Designing a minibinder against an actinomycete monooxygenase

The target was a monooxygenase from Actinomycetes.

Target sequence: MNAAESVGPVLHATPFARKVIAAIQDENEQVTVQDEGAYIRVLSPRICRLSRVGLEAATGVNVRFPGELEVVMSSFTGAMRLTEDDAIWQLAEDPW

Starting binder: SYYFYTDAEMIKVIENALEILEDENATLEELRAAGLMFLLVLVNLGDEVLYYYDEDGRPIIETDDGNVYDEEGAKKYLEEELKKLQ

Predicted complex (target, then binder):
């Protein structure tokens, strides 16, 4: 995978972050997960999508999105578009 | 309505972000965390937002209505929003 063309969040390695990863894996086709110990790097080619609905399905409970995502996300690769319903990471040159 | 924070929670998030933005010694990691706090304030108020890093790794936030915020712009916005909540 070309790291310059992959995007996604970097997460603290917590049980909740594992649910975020599961939701991302369900919503995206070619997800790479790089476990770096204290942090987990999640990468998807060109675009990475996470929905509140998908995350709630993975956790089995309601989630205060996007606030609870912020708690576990230390950084990200690419540009992040955020609403109350979705987080999308994409290459910075892609249009809105 | 798109509110996911109470007014009290908004005040606290804003105060935490401003503490970082007012610190001349804030690290890049801290500035990026303040950027996330600012982004959450905007989403709570109903904006769709784009968050990315500039060439120096500093956070930039854009709203879908065309506003662009760097650290100074974020600080000014948060100061005004805090006044409205108090």
């Amino acid at each position: 995978m070309n790291a310059a063309e992959s995007v996604g969040p970097v997460l603290h390695a917590t049980p909740f972050a594992r649910k975020v990863i599961a939701a991302i894996q369900d919503e995206n086709e070619q997800v790479t997960v790089q476990d770096e110990g204290a942090y987990i790097r999640v990468l998807s080619p060109r675009i990475c999508r996470l929905s509140r609905v998908g995350l709630e399905a993975a956790t089995g409970v309601n989630v205060r999105f996007p606030g609870e995502l912020e708690v576990v996300m230390s950084s990200f690769t690419g540009a992040m578009r955020l609403t109350e319903d979705d987080a999308i990471w994409q290459l910075a040159e892609d249009p809105w | 309505s798109y509110y996911f924070y109470t007014d009290a929670e908004m005040i606290k998030v804003i105060e935490n972000a401003l503490e970082i933005l007012e610190d001349e010694n804030a690290t890049l990691e801290e500035l990026r965390a303040a950027g996330l706090m600012f982004l959450l304030v905007l989403v709570n108020l109903g904006d769709e937002v784009l968050y990315y890093y500039d060439e120096d790794g500093r956070p930039i936030i854009e709203t879908d209505d065309g506003n662009v915020y760097d650290e100074e712009g974020a600080k000014k916005y948060l100061e005004e929003e805090l006044k409205k909540l108090q």

All structures and outcomes here were computed, and none was measured.

1. The first mutant combined L50V and Y51K in the binder's first strand. Leu50 had rested against the target's Arg81 and Trp96, while Tyr51 touched its Phe76 and Met80 and shared a backbone hydrogen bond with Met80. Modeling suggested a large loss of affinity relative to the starting design, which remained the reference. No reliable pose emerged, but placing a charge beside two nonpolar side chains may have been costly.

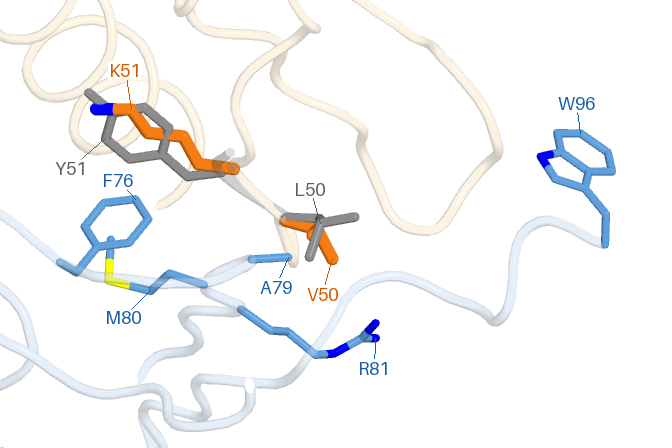
L50V and Y51K near target Phe76, Met80, Arg81 and Trp96, with old side chains gray, new ones orange and target residues blue. Each close-up shows one of several predicted models, with close polar atoms joined by dashes; the description keeps to bonds found in a majority of the models.

2. Next came L36M, L50E, Y53F and Y77F. On the target, Leu36 had touched Glu70 and Met73, Leu50 had touched Arg81 and Trp96, and Tyr53 had met Phe76; binder Tyr77 had no consistent partner. Introducing these changes decreased predicted affinity. The binder could not be placed with confidence, leaving the cause unresolved.

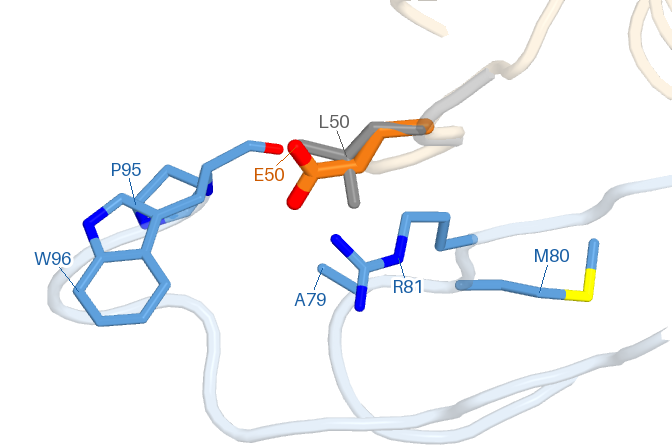
L50E beside target Arg81, Pro95 and Trp96.

3. This mutant carried L40Y, V43S, L50E and Y51R. From the second helix, Leu40 had covered target Pro66, Gly67 and Glu70, and Val43 target Pro66 and Leu82 through Glu84. Leu50 and Tyr51 had made the strand contacts described above. With these changes, the complex was expected to be far less stable. Its geometry was uncertain, though making both helix and strand more polar plausibly spoiled their packing.

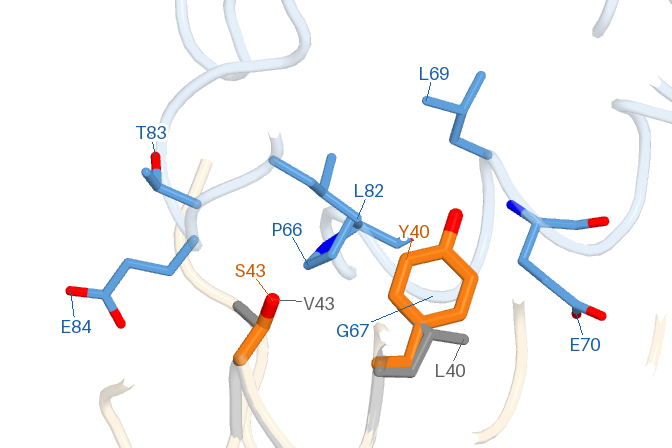
L40Y and V43S laid onto the reference pose, near target Pro66, Gly67, Glu70 and Leu82.

4. Y53I replaced a ring lying against target Phe76, and E62Y altered a second-strand position with no regular target contact. Judged against the reference, the pair diminished predicted binding. Tyr62 reached target Trp96 and Tyr52 traded target Ala79 for Ala92, but Ile53 lost Phe76. Leu40 and Tyr51 also stopped packing against target Gly67 and Met80, respectively. The losses apparently outweighed the gains.

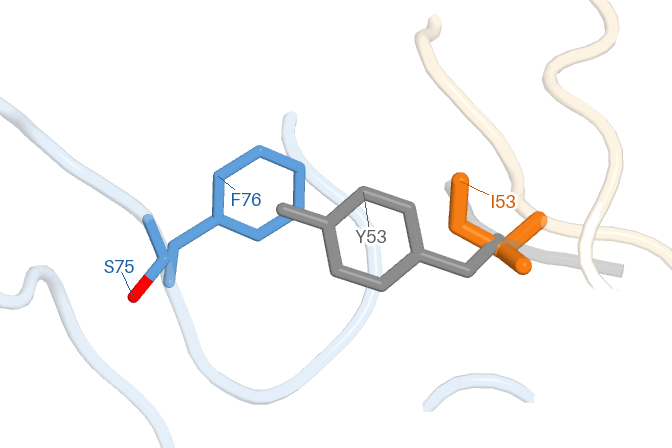
Y53I beside target Ser75 and Phe76.

5. Y51W enlarged the ring that had touched target Phe76 and Met80, while E62I changed a residue without a steady partner. The model suggested that the binder lost much of its affinity. No dependable pose was found; the bulky indole may have fitted poorly, although its effect was not isolated.

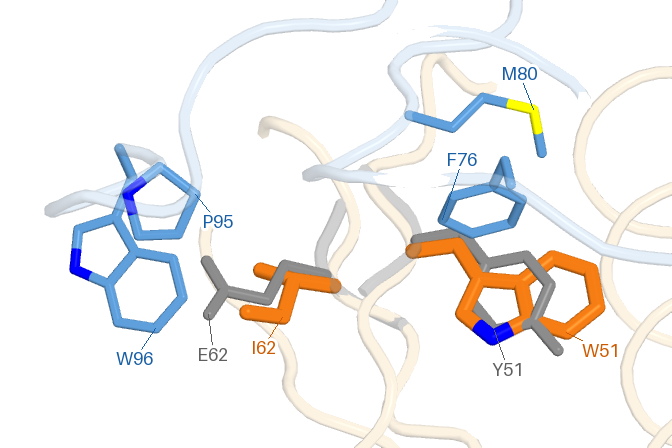
Y51W and E62I with target Phe76, Met80, Pro95 and Trp96.

6. V49W and Y53Q both lay in the first strand. Val49 had met target Leu82 through packing and a backbone hydrogen bond, and Tyr53 had leaned on target Phe76. Making these changes sharply lowered computed affinity. Without a trustworthy pose, crowding near Leu82 and loss of aromatic packing were only possible explanations.

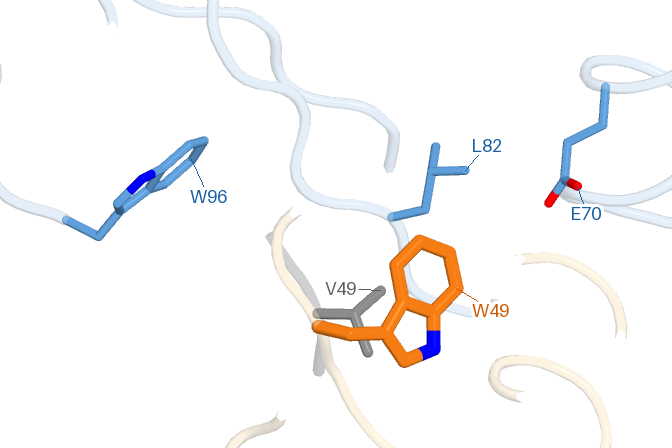
V49W with target Glu70, Leu82 and Trp96.

7. E48M and Y51M were tried together. Glu48, in the loop before the first strand, had formed a salt bridge with target Arg81 and touched Thr83; Tyr51 had lain against target Phe76 and Met80. The resulting complex was predicted to be far more stable, and this mutant became the reference. Met48 packed against Arg81 and Thr83. Met51 kept Phe76 and the backbone bond to Met80, though not the packing against it. Contacts alone did not explain the gain, but flexible methionine may have fitted more easily than a rigid ring.

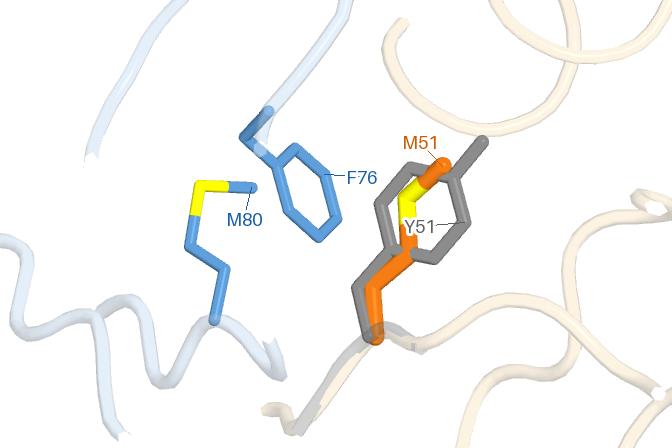
Y51M beside target Phe76 and Met80.

8. V49N changed the partner of target Leu82, and M51F the residue touching target Phe76. Compared with the new reference, they gave weaker modeled binding. Phe51 kept the backbone bond and packed against Phe76 and Met80, but Asn49 only grazed the target and lost its bond to Leu82. A polar side chain beside that leucine may have loosened the strand pairing.

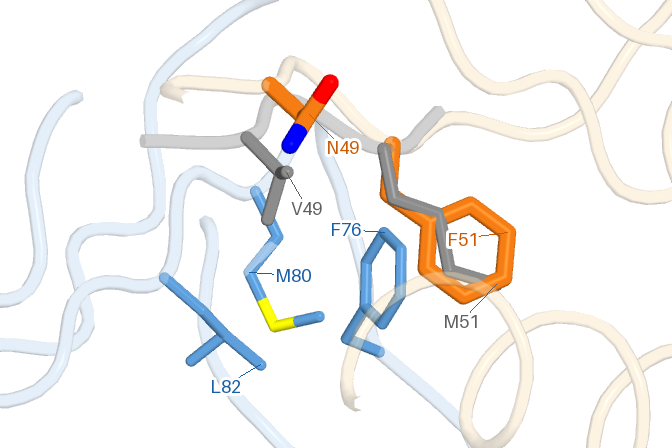
V49N and M51F with target Phe76, Met80 and Leu82.

9. This mutant combined Y5E, E9N, L36H and M51Y. Tyr5 had touched target Arg64 and Gly67, and Glu9 had formed a salt bridge with that arginine. Leu36 had covered target Glu70 and Met73, and Met51 target Phe76. Modeling indicated a steep loss of affinity. No convincing pose remained, so the removed charge, the more polar helix and the restored ring were all possible causes.

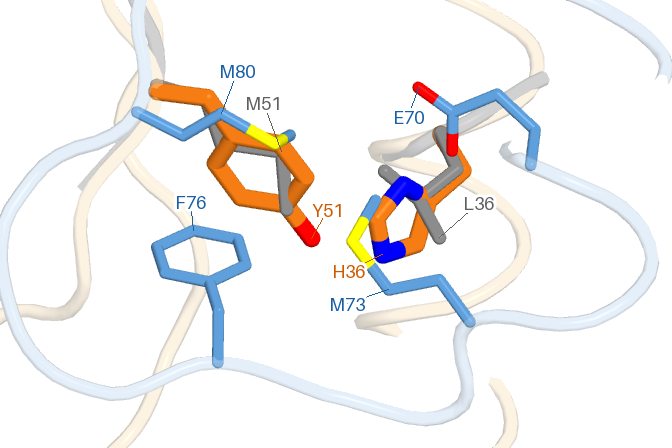
L36H and M51Y with target Glu70, Met73, Phe76 and Met80.

10. Y5Q, L39F, D47Y and L50I followed. Tyr5 had met target Arg64 and Gly67, Leu39 had packed against target Leu82, which Asp47 brushed, and Leu50 had touched target Ala79, Arg81 and Trp96. Introducing the set reduced predicted affinity. Phe39 added target Arg81 and Ile50 exchanged Ala79 for Pro95, but Gln5 scarcely reached Arg64 and Tyr47 had no steady partner. Leu40 and Val43 lost target Gly67 and Pro66, respectively, suggesting a less well seated helix.

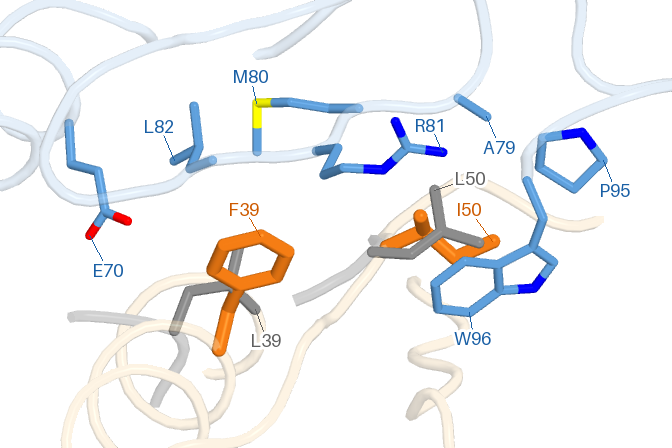
L39F and L50I near target Arg81, Leu82, Pro95 and Trp96.

11. E30G altered a second-helix residue with no lasting target contact, and M51Y the one against target Phe76. With both, the complex was expected to be much less stable. Tyr51 preserved methionine's contacts, while Leu36 lost target Glu70, a small difference for so large a drop. Glycine may have weakened the helix, or the ring may have fitted less well.

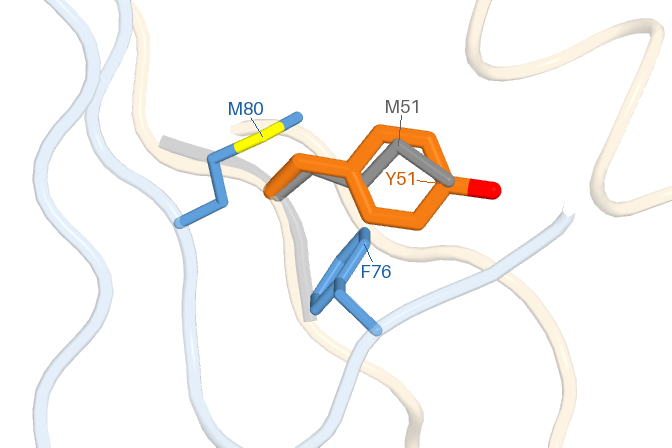
M51Y beside target Phe76 and Met80.

12. The changes here were E24P, L40V, M48E and L50I. Binder Glu24 had no regular partner. Leu40 had touched target Pro66 and Gly67, Met48 target Arg81 and Thr83, and Leu50 target Ala79, Arg81 and Trp96. Against the reference, the set conferred improved predicted binding, and all four were carried forward. Val40 added target Glu70, Glu48 restored the salt bridge, and Ile50 kept Arg81 and Trp96. No single change could be credited, but improvement without Met48 suggested that Met51 had mattered more in mutant 7.

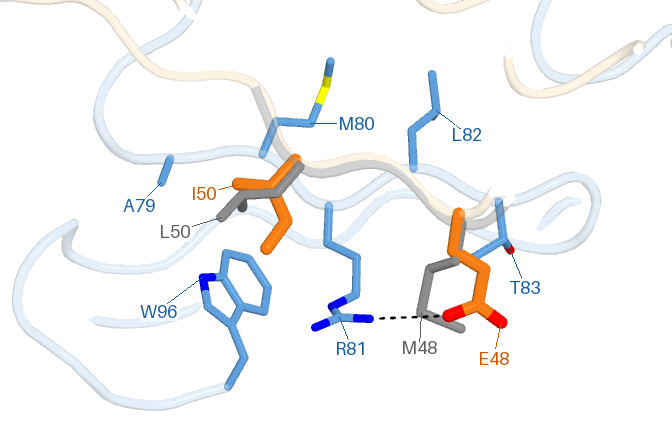
M48E and L50I near target Arg81, Thr83 and Trp96.

13. A33L and M51W enlarged two side chains. Ala33, in the second helix, had just reached target Glu70, and Met51 had rested on target Phe76. The calculations suggested that the binder lost a great deal of affinity. Leu33 made only glancing contacts and Trp51 kept those of methionine, but Glu48 lost its salt bridge to target Arg81. The added bulk may have shifted the strand and its preceding loop.

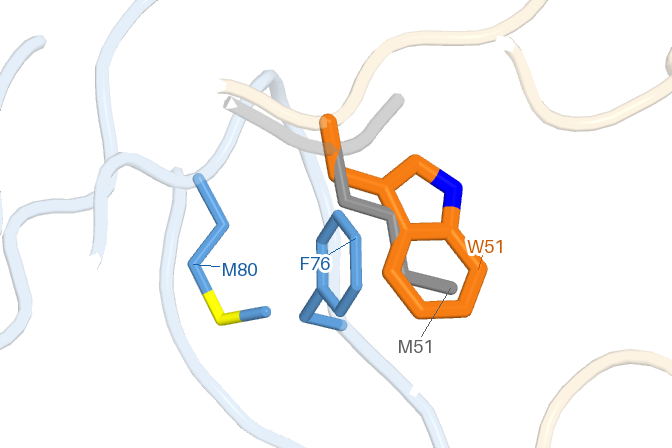
M51W beside target Phe76 and Met80.

14. V40L and M51Y restored two starting residues. Val40 had covered target Pro66, Gly67 and Glu70, and Met51 target Phe76. These reversions greatly decreased computed affinity. Both positions kept their partners and Tyr51 added packing against target Met80, although binder Glu29 lost a hydrogen bond to target Tyr39. The contacts explained little; the smaller residues perhaps fitted the same surfaces better.

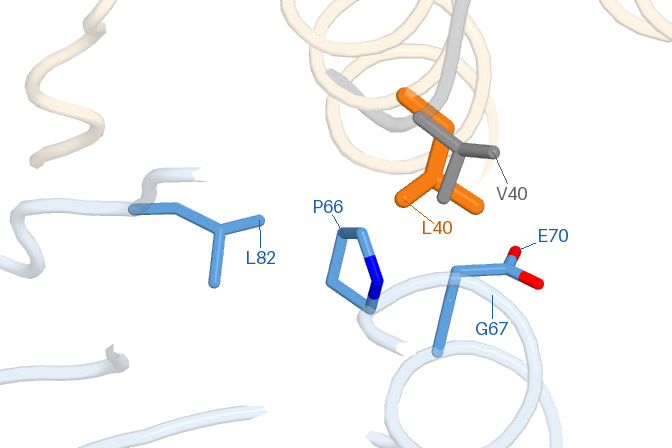
V40L with target Pro66, Gly67, Glu70 and Leu82.

15. F4E changed an N-terminal loop residue that skimmed target Arg64 and Glu84, and L39T a helix residue lying against target Leu82. Once the binder acquired both, the complex was predicted to be more stable, making this mutant the reference. Glu4 and Thr39 only brushed Arg64 and Leu82, respectively, while Met51 gained packing against target Met80. A negative charge near arginine, or room for the strand to settle, may have helped.

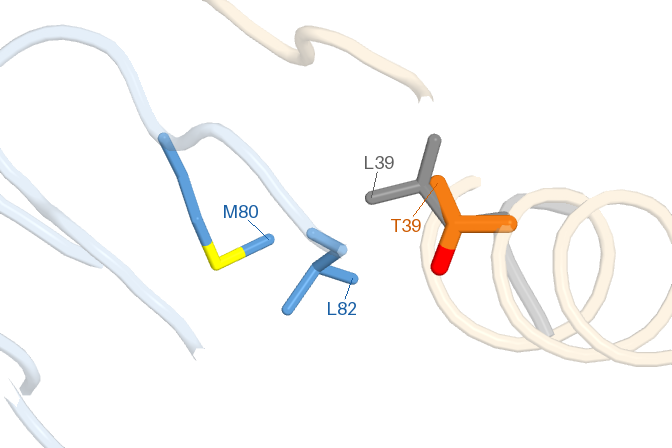
L39T beside target Met80 and Leu82.

16. This mutant carried S1Q, Y2L, V49F and M51Y. Ser1 had no steady partner, and Tyr2 had grazed target Asn62. Val49 had paired with target Leu82, and Met51 had touched target Phe76 and Met80. Relative to the reference, the set diminished modeled binding. Leu2 packed against Asn62 and Tyr51 kept its partners, but Phe49 exchanged the backbone pairing with Leu82 for a bond to target Arg81. Despite gains elsewhere, Val40 lost target Pro66, Gly67 and Glu70, suggesting that the rings displaced the helix.

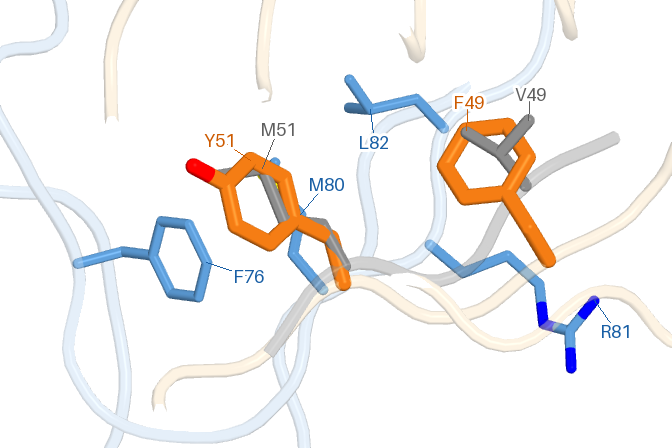
V49F and M51Y with target Phe76, Met80, Arg81 and Leu82.

17. Y3S removed a loop ring that touched target Asn62, and M51W replaced the methionine against target Phe76 and Met80. Modeling pointed to a large loss of affinity. Trp51 retained those contacts and Glu4 gained a salt bridge with target Arg52, but Ser3 lost Asn62 and Val40 lost target Pro66. Bulk at position 51 may again have disturbed packing elsewhere.

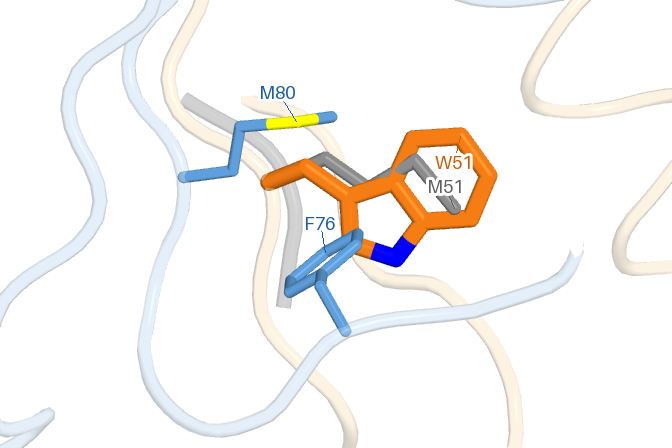
M51W with target Phe76 and Met80.

18. Y3D, M37G, V49L and Y52V came together. On the target, Tyr3 had touched Asn62, Met37 had brushed Glu70, Val49 had paired with Leu82, and Tyr52 had met Ala79. Introducing them left predicted affinity about unchanged, and the reference was kept. Leu49 and Val52 preserved the strand's contacts, which probably explained the tolerance. Asp3 only skimmed target Arg64 and Gly37 had no steady partner, while Val40 and Val43 lost some packing and Leu36 regained target Glu70.

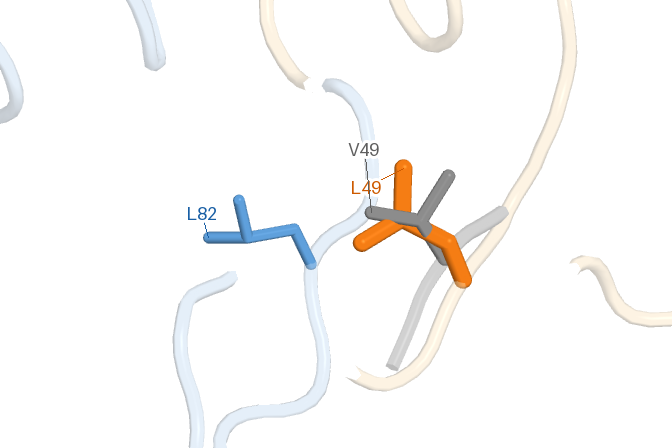
V49L beside target Leu82.

19. E29L replaced a second-helix residue hydrogen bonded to target Tyr39, and Y53F a ring lying against target Ser75 and Phe76. With both, the complex was expected to be about as stable as before, so neither was kept. Leu29 lost the bond and Phe53 retained only Phe76, while binder Arg32 gained a hydrogen bond to Ser75. That bond may have compensated, and the tyrosine hydroxyl appeared dispensable.

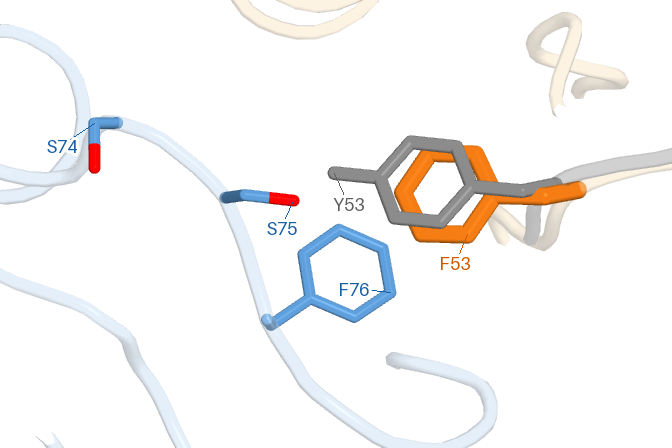
Y53F with target Ser74, Ser75 and Phe76.

The best design overall was mutant 15, predicted to bind far better than the start and with a confidently modeled interface. It carried F4E, E24P, L39T, L40V, L50I and Y51M.

Final binder: SYYEYTDAEMIKVIENALEILEDPNATLEELRAAGLMFTVVLVNLGDEVIMYYDEDGRPIIETDDGNVYDEEGAKKYLEEELKKLQ

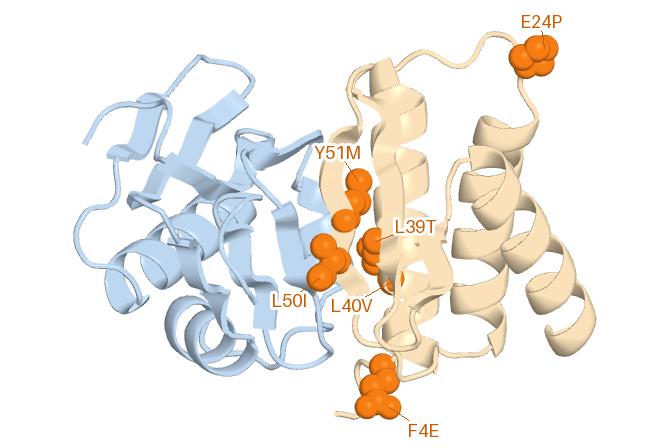
The final complex, with the target pale blue, the binder pale orange and side chains that differ from the start as orange spheres.

The predictions favored a binder strand paired with the target's backbone, position 49 to Leu82 and position 51 to Met80. Position 49 suited valine or leucine, whereas mutants with asparagine or an aromatic residue there fared worse. Position 50 suited isoleucine or leucine against target Arg81 and Trp96, and position 53 an aromatic ring against target Phe76. The most consistent preference was for methionine at 51: every mutant replacing it with a ring lost predicted affinity, although each also carried other changes.

Beside the strand, the favored helix placed nonpolar side chains on the target, with Leu36 against Met73 and compact valines at 40 and 43 around Pro66. Binder Glu9 and Glu48 met target Arg64 and Arg81, though methionine also served at 48, and Tyr3 and Tyr5 lay against target Asn62 and Arg64. The predictions argued against rings or positive charges at 51, and against making the main packing positions of the helix and strand polar.